# Mutating a nanobody against a PadR family regulator

The surface this nanobody covers has a positively charged N-terminal loop, a helical stretch with exposed backbone and nonpolar side chains, and scattered charges around the rim. It belongs to a PadR family transcriptional regulator from Erysipelotrichaceae.

Target sequence: MRKRTDFFRIEMLALKLLQAGDQYGYEISQEIAKRTENFFRIREGILYPVLYRLEDNGYISSEKKNTSVRQVKVYYHLEDKGREYLESLYDYYRKSVDCIDRFMEIDRKKGA

Starting nanobody: EVQLVESGGGLVQAGGSLRLSCVASGINIGSDMMAWYRQPPGNERDWVATIDEGRGYYADSVKGRFTVSRDNAKNTLYLQMNSLEPEDTATYYCWDADYDIWGQGTLVTVSS

Predicted starting complex, target first:
Amino acid sequence: MRKRTDFFRIEMLALKLLQAGDQYGYEISQEIAKRTENFFRIREGILYPVLYRLEDNGYISSEKKNTSVRQVKVYYHLEDKGREYLESLYDYYRKSVDCIDRFMEIDRKKGA
Amino acid sequence: EVQLVESGGGLVQAGGSLRLSCVASGINIGSDMMAWYRQPPGNERDWVATIDEGRGYYADSVKGRFTVSRDNAKNTLYLQMNSLEPEDTATYYCWDADYDIWGQGTLVTVSS
């Protein structure tokens, strides 16, 4: 019944969205769900710890903005170090997928 | 049956403190990523705090006032809420991210 998967790092999706422009954390969560047709439903309780760690490592930066009398939103920016990290995350993901695909091809070819 | 059951909610004056508990049954919460959310009256459910690998993460609105912790011997997640404000009034929900299960909620009302 466990539903959480770690096949790839969610940092990759968050950094990819920030590559297109600065965003609020809420927007990142919604856009991941939208672009994956709810296949990846990354709740804020998972996403914000990820964003904190990315900021701790200097991959992104943040700015607090007052959007109303009682509302402060955190606006995120992708740093150059984060752009490099995004590339490495995707390279590793591609290598992993390629390895798995080769493994599964052996099984798919047995019936021929 | 797998359940998360919250307790410890109630009426408290502004500036007061409460400790919420979330007791798990049917699963061992162990090192699961777990979170507290809250739903203010007439509003959407908001993320409050997450515990992951012994580290707590907090929404800006509660940072410095709330502390998330867990006691594995009691299979229980806690939320210590200090310096409560009327804006903290909400139904508080416990969530286990690894199993994607929620408790039924416990109501906290903070009066001025």

Every structure here is computed, and every change in binding is a model's estimate of the interface, not a measurement. Residues are numbered sequentially along each chain, not by an antibody scheme. Each mutant is built from and compared with the working design, the best so far, and all mutations are in the binder.

## D52H, A97V and Y99E

In CDR2, D52 grazes target R53. In CDR3, A97 packs against target I46 and Y99 against target M1 and R2. What do D52H, A97V and Y99E do together?

The mutant is expected to bind about as well as the start, which remains the working design. H52 reaches target F7, V97 stays on I46, and E99 keeps R2. Binder D98 gains hydrogen bonds to target T5 but loses its salt bridge to R2, and binder D100 loses its bridge to target R43. Gains and losses may cancel.

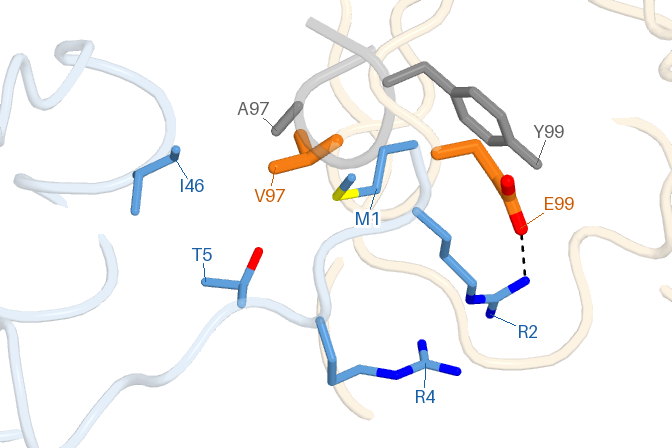
Y99E and A97V near target M1, R2 and I46, with old side chains gray, new ones orange and target residues blue. Only one of the repeated predictions is pictured each time, with dashes for its possible hydrogen bonds; the text follows the consensus of the predictions, so the two can differ.

## D100G

D100 in CDR3 forms a salt bridge with target R43. What happens when D100G removes the side chain?

Predicted binding hardly changes, and the start is kept. G100 makes no lasting contact, and binder D98 and Y99 loosen their hold on the target's N-terminal loop. The salt bridge appears dispensable here, perhaps because water competes well for these charges.

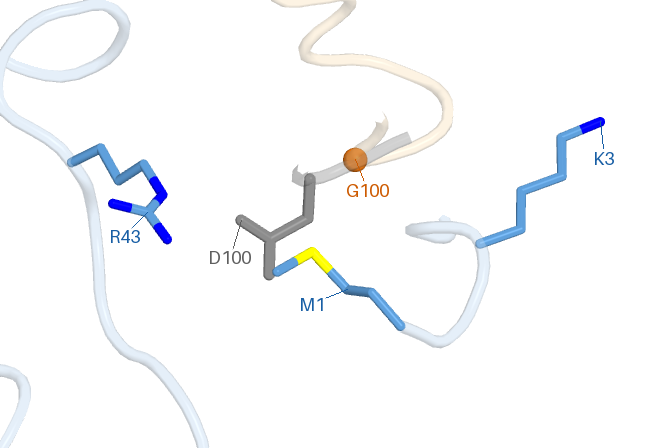
D100G with target M1, K3 and R43.

## T50Y

T50 in CDR2 hydrogen-bonds to the backbone of target G45 and packs against P49. How does T50Y fare?

It is computed to be strongly unfavorable and is dropped. The model cannot place this binder with confidence. Threonine sits close against the target's helix, so a tyrosine ring probably has no room.

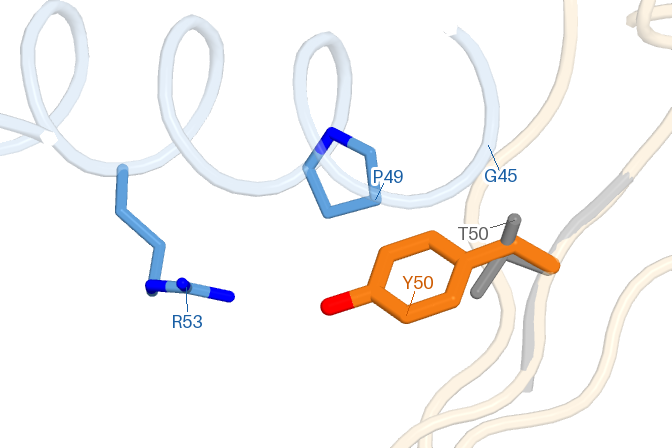
T50Y laid onto the earlier pose, beside target G45, P49 and R53.

## M33A, D98N and Y99R

M33 in CDR1 lies against target I46 and P49. D98 forms salt bridges with target R2 and R4 and pairs its backbone with K3, while Y99 rests on target M1 and R2. What follows from M33A, D98N and Y99R?

This mutant is expected to be a stronger binder and becomes the working design. A33 only brushes target R2 and I46, N98 packs on M1, and R99 has no steady partner. These sparser contacts do not explain the gain, and no single mutation can be credited.

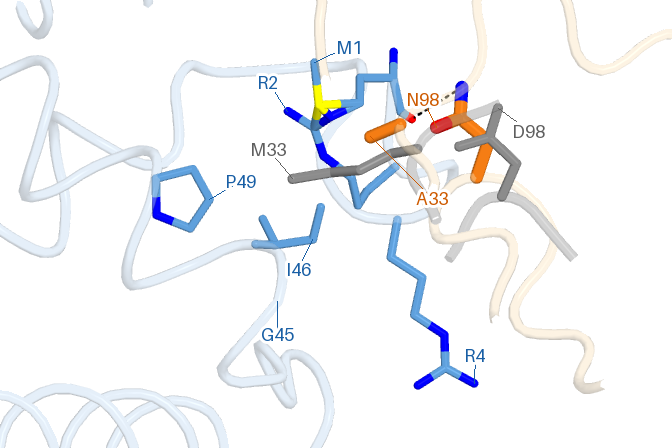
D98N and M33A with target M1, R2, R4, I46 and P49.

## T50S, D52E and Y57T

In CDR2, T50 contacts target G45 and P49, and D52 skims target R2 and R53. Y57 packs against target P49, Y52 and R53 and hydrogen-bonds to R53. Do T50S, D52E and Y57T help?

Together they are computed to be unfavorable, so none is kept. S50 retains the hydrogen bond to G45 but not the packing, E52 hardly touches R53, and T57 loses R53. Binder Y37 gains a hydrogen bond to target E44, while binder R55 comes near the like charge of R53. Thinner packing is a plausible cause, though the mutations cannot be separated.

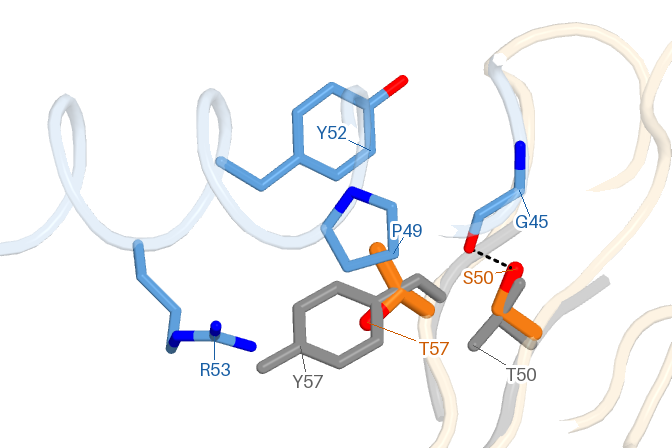
Y57T and T50S with target G45, P49, Y52 and R53.

## Y57D

Y57 spreads its ring over target P49, Y52 and R53. What if Y57D puts a short acid there?

A much weaker binder is expected, with no reliable pose, and the working design stands. Aspartate could in principle pair with R53, but it probably cannot replace a broad ring on the largely nonpolar surface of target P49 and Y52.

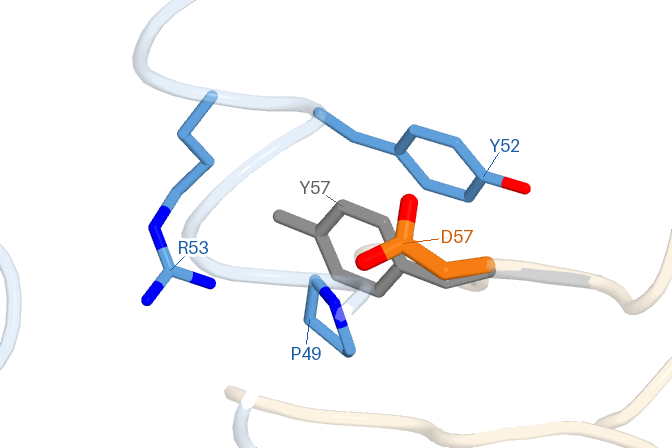
Y57D laid onto the earlier pose, beside target P49, Y52 and R53.

## A97Y

The methyl group of A97 touches target I46. What does the much larger side chain of A97Y do?

The change is computed to be roughly neutral and is not adopted. Y97 keeps I46 and reaches target M1 and K3, while binder W95 loses contact with target G45. There seems to be room here, but little reward for filling it.

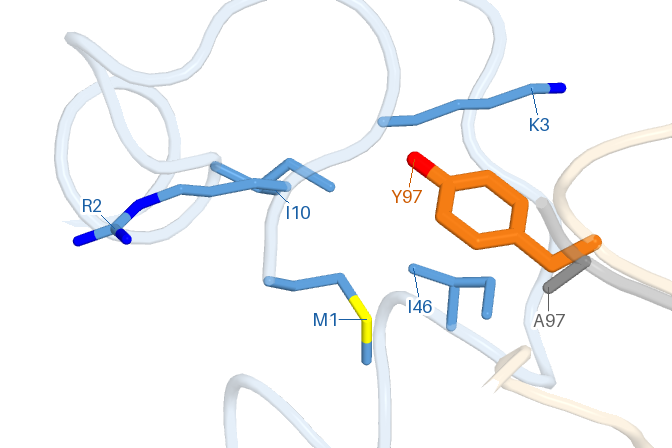
A97Y with target M1, K3 and I46.

## R55P

R55 in CDR2 forms a salt bridge with target D56. What is the effect of R55P?

The mutant is expected to be a weaker binder, so arginine stays. P55 has no steady contact with the target. The lost charge pair is a likely cause, although proline may also distort the loop.

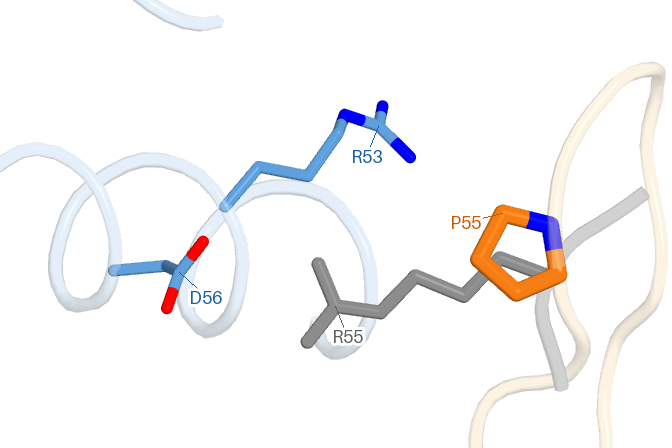
R55P with target R53 and D56.

## T50I

T50 packs on target G45 and P49 and hydrogen-bonds to the G45 backbone. Can T50I, another beta-branched residue, take its place?

The swap is computed to be highly unfavorable and is discarded. No convincing pose emerges. Isoleucine is bulkier and has no hydroxyl, which together with the tyrosine and serine mutants suggests a tight site suited to threonine's size and hydrogen bond.

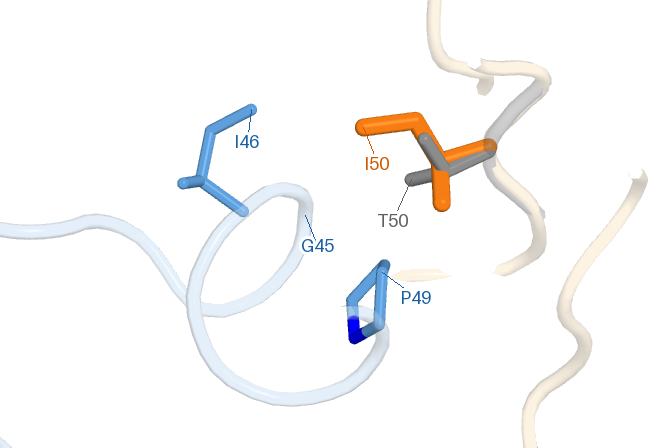
T50I laid onto the earlier pose, beside target G45, I46 and P49.

## D100K

D100 still pairs with target R43. What happens when D100K reverses its charge?

This mutant is expected to be a far weaker binder and is set aside. K100 finds no stable partner, and binder W95 slips off target G45. Since glycine was tolerated, albeit in the starting design, repulsion from R43 is a likelier cause than the missing salt bridge alone.

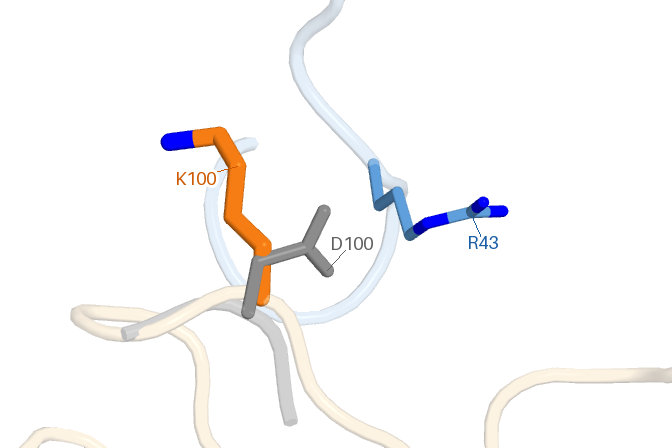
D100K with target R43.

## W95Y, N98Q and D100Q

In CDR3, W95 covers target R43, G45 and I46, N98 touches target M1, and D100 pairs with R43. How do W95Y, N98Q and D100Q perform?

The combination is computed to be very unfavorable, leaving the working design unchanged. Its pose is too uncertain to read contacts from. Shrinking the tryptophan may cost important packing, but that mutation is not tested alone.

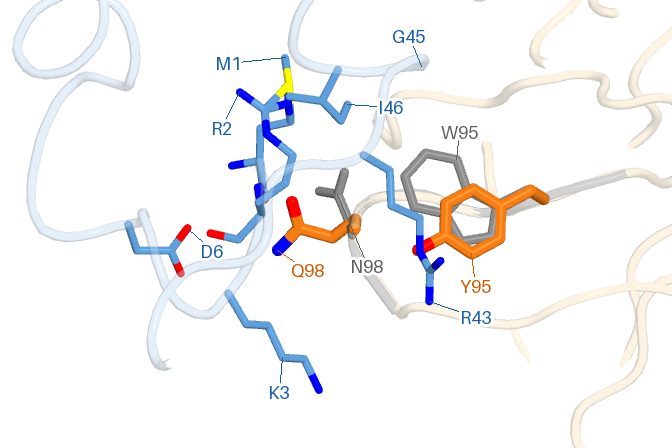
N98Q and W95Y laid onto the earlier pose, near target M1, R43, G45 and I46.

## N28T, A97V and N98D

N28 in CDR1 has no steady target contact, A97 touches target I46, and N98 touches target M1. What comes of N28T, A97V and N98D?

Much weaker binding is expected, and all three are left behind. The model settles on no trustworthy pose, so contacts offer no explanation. V97 and D98 occurred together in the first mutant without such a loss, which hints that N28T or the changed background matters.

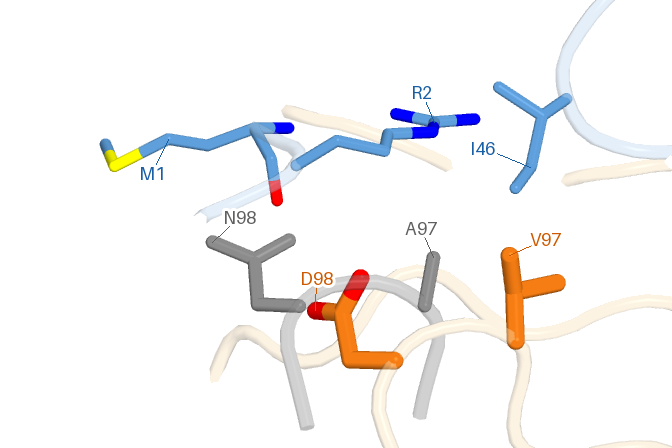
N98D and A97V with target M1, R2 and I46.

## D52Y

Binder D52 makes only glancing contact with target R2 and R53. What does D52Y do there?

It is computed to be favorable and joins the working design. The new tyrosine packs against target F7 and hydrogen-bonds to its backbone. Binder A33 now touches target T5, and N98 hydrogen-bonds to target K3 and T5, although Y57 lets go of target R53. A ring with a polar tip probably suits this spot because it can use both the side chain and the backbone of F7.

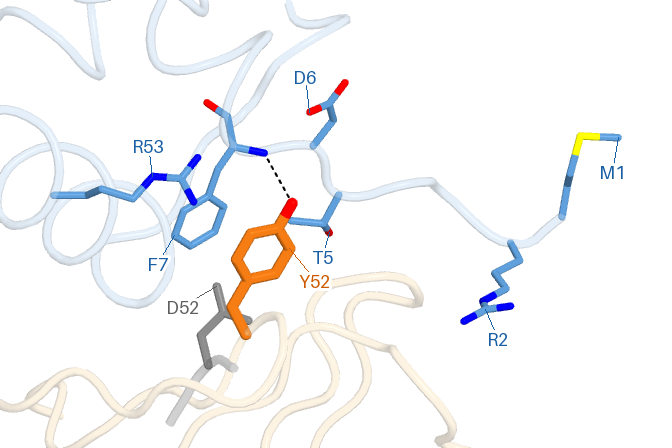
D52Y with target R2, T5, F7 and R53.

## N98D

N98 now pairs its backbone with target K3 and hydrogen-bonds to T5. How does N98D fare alone?

The mutant is expected to be a stronger binder and is carried forward. D98 keeps those bonds, adds a salt bridge to target R2 and a hydrogen bond to the T5 backbone, and packs on K3 and R4. Binder S31 also hydrogen-bonds to target R4, and binder Y52 touches T5. An acid plausibly complements this basic loop. The earlier loss with N98D may therefore reflect its companion mutations or the absence of tyrosine at binder position 52.

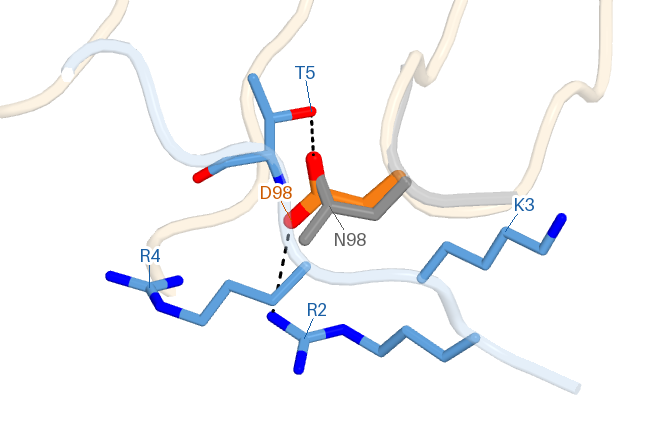
N98D with target R2, K3, R4 and T5.

## S31E, Y52D and R55H

S31 in CDR1 hydrogen-bonds to target R4, binder Y52 engages target T5 and F7, and R55 pairs with target D56. What do S31E, Y52D and R55H bring?

They are computed to be strongly unfavorable and are not kept. E31 and H55 have no steady contacts, and D52 trades T5 and F7 for a salt bridge with target R53. Binder D32 also loses its bridge to target R2. New contacts from binder Y57 and Y58 to target Y52 apparently do not compensate. The result fits the earlier single mutants at 52 and 55, though the blame cannot be divided.

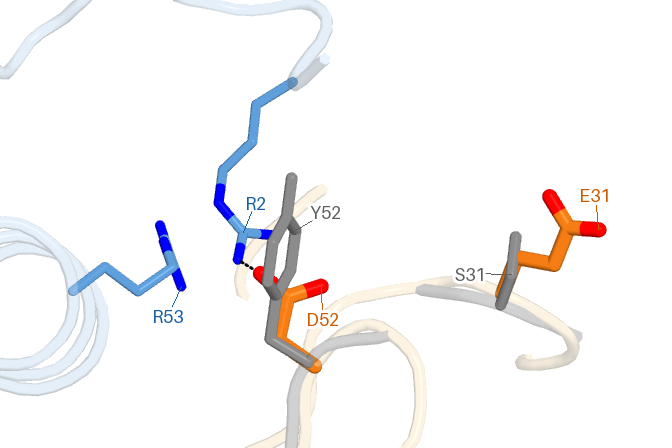
Y52D and S31E, with the old binder laid onto the new pose, near target R2 and R53.

## Y58W

Y58 in CDR2 only grazes target Y52. What does the larger ring of Y58W change?

A weaker binder is expected, so tyrosine remains. W58 is just as marginal against target Y52, and binder S31 loses its hydrogen bond to target R4. The local contacts do not explain the decline.

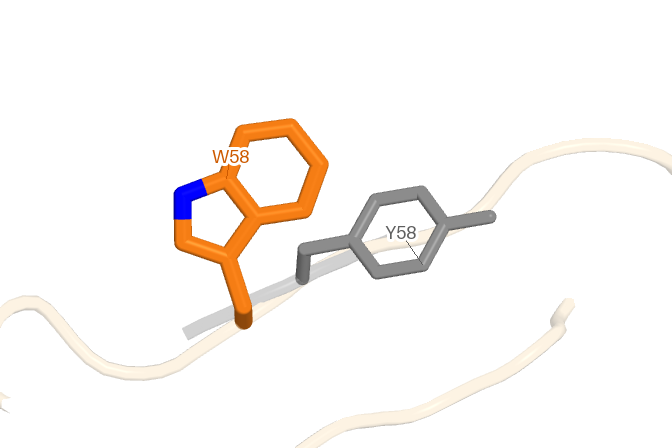
Y58W, with no target residue close enough to be drawn.

## What the target wants from a binder

The best design carries M33A, D52Y and Y99R, with position 98 back at its original aspartate. It has a confidently modelled interface and is expected to be a much stronger binder than the start.

Final nanobody: EVQLVESGGGLVQAGGSLRLSCVASGINIGSDAMAWYRQPPGNERDWVATIYEGRGYYADSVKGRFTVSRDNAKNTLYLQMNSLEPEDTATYYCWDADRDIWGQGTLVTVSS

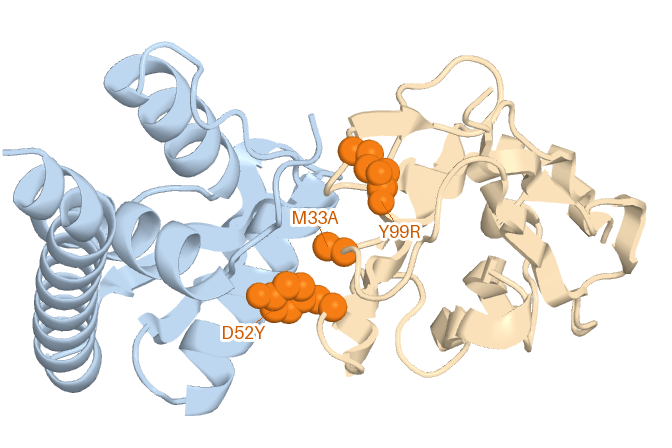
The final complex, with the target pale blue, the binder pale orange and side chains that differ from the start as orange spheres.

Against the target's helical stretch, the predictions favor a small hydroxyl-bearing threonine at binder position 50 and an aromatic ring at 57 over target P49. Binder Y37, W47 and W95 also cover this stretch, though none is tested alone.

Toward the target's N-terminus, they favor tyrosine at binder position 52 against F7 and, alongside it, aspartate at 98 against R2 through T5. At the rim, they favor keeping binder R55 opposite target D56. Binder A33 and R99 arrive together, so their separate worth is unknown, and extra bulk at 97 brings no predicted gain.

The predictions argue against larger side chains at binder position 50, an acid at 57, proline at 55, tryptophan at 58, and a positive charge at 100 facing target R43.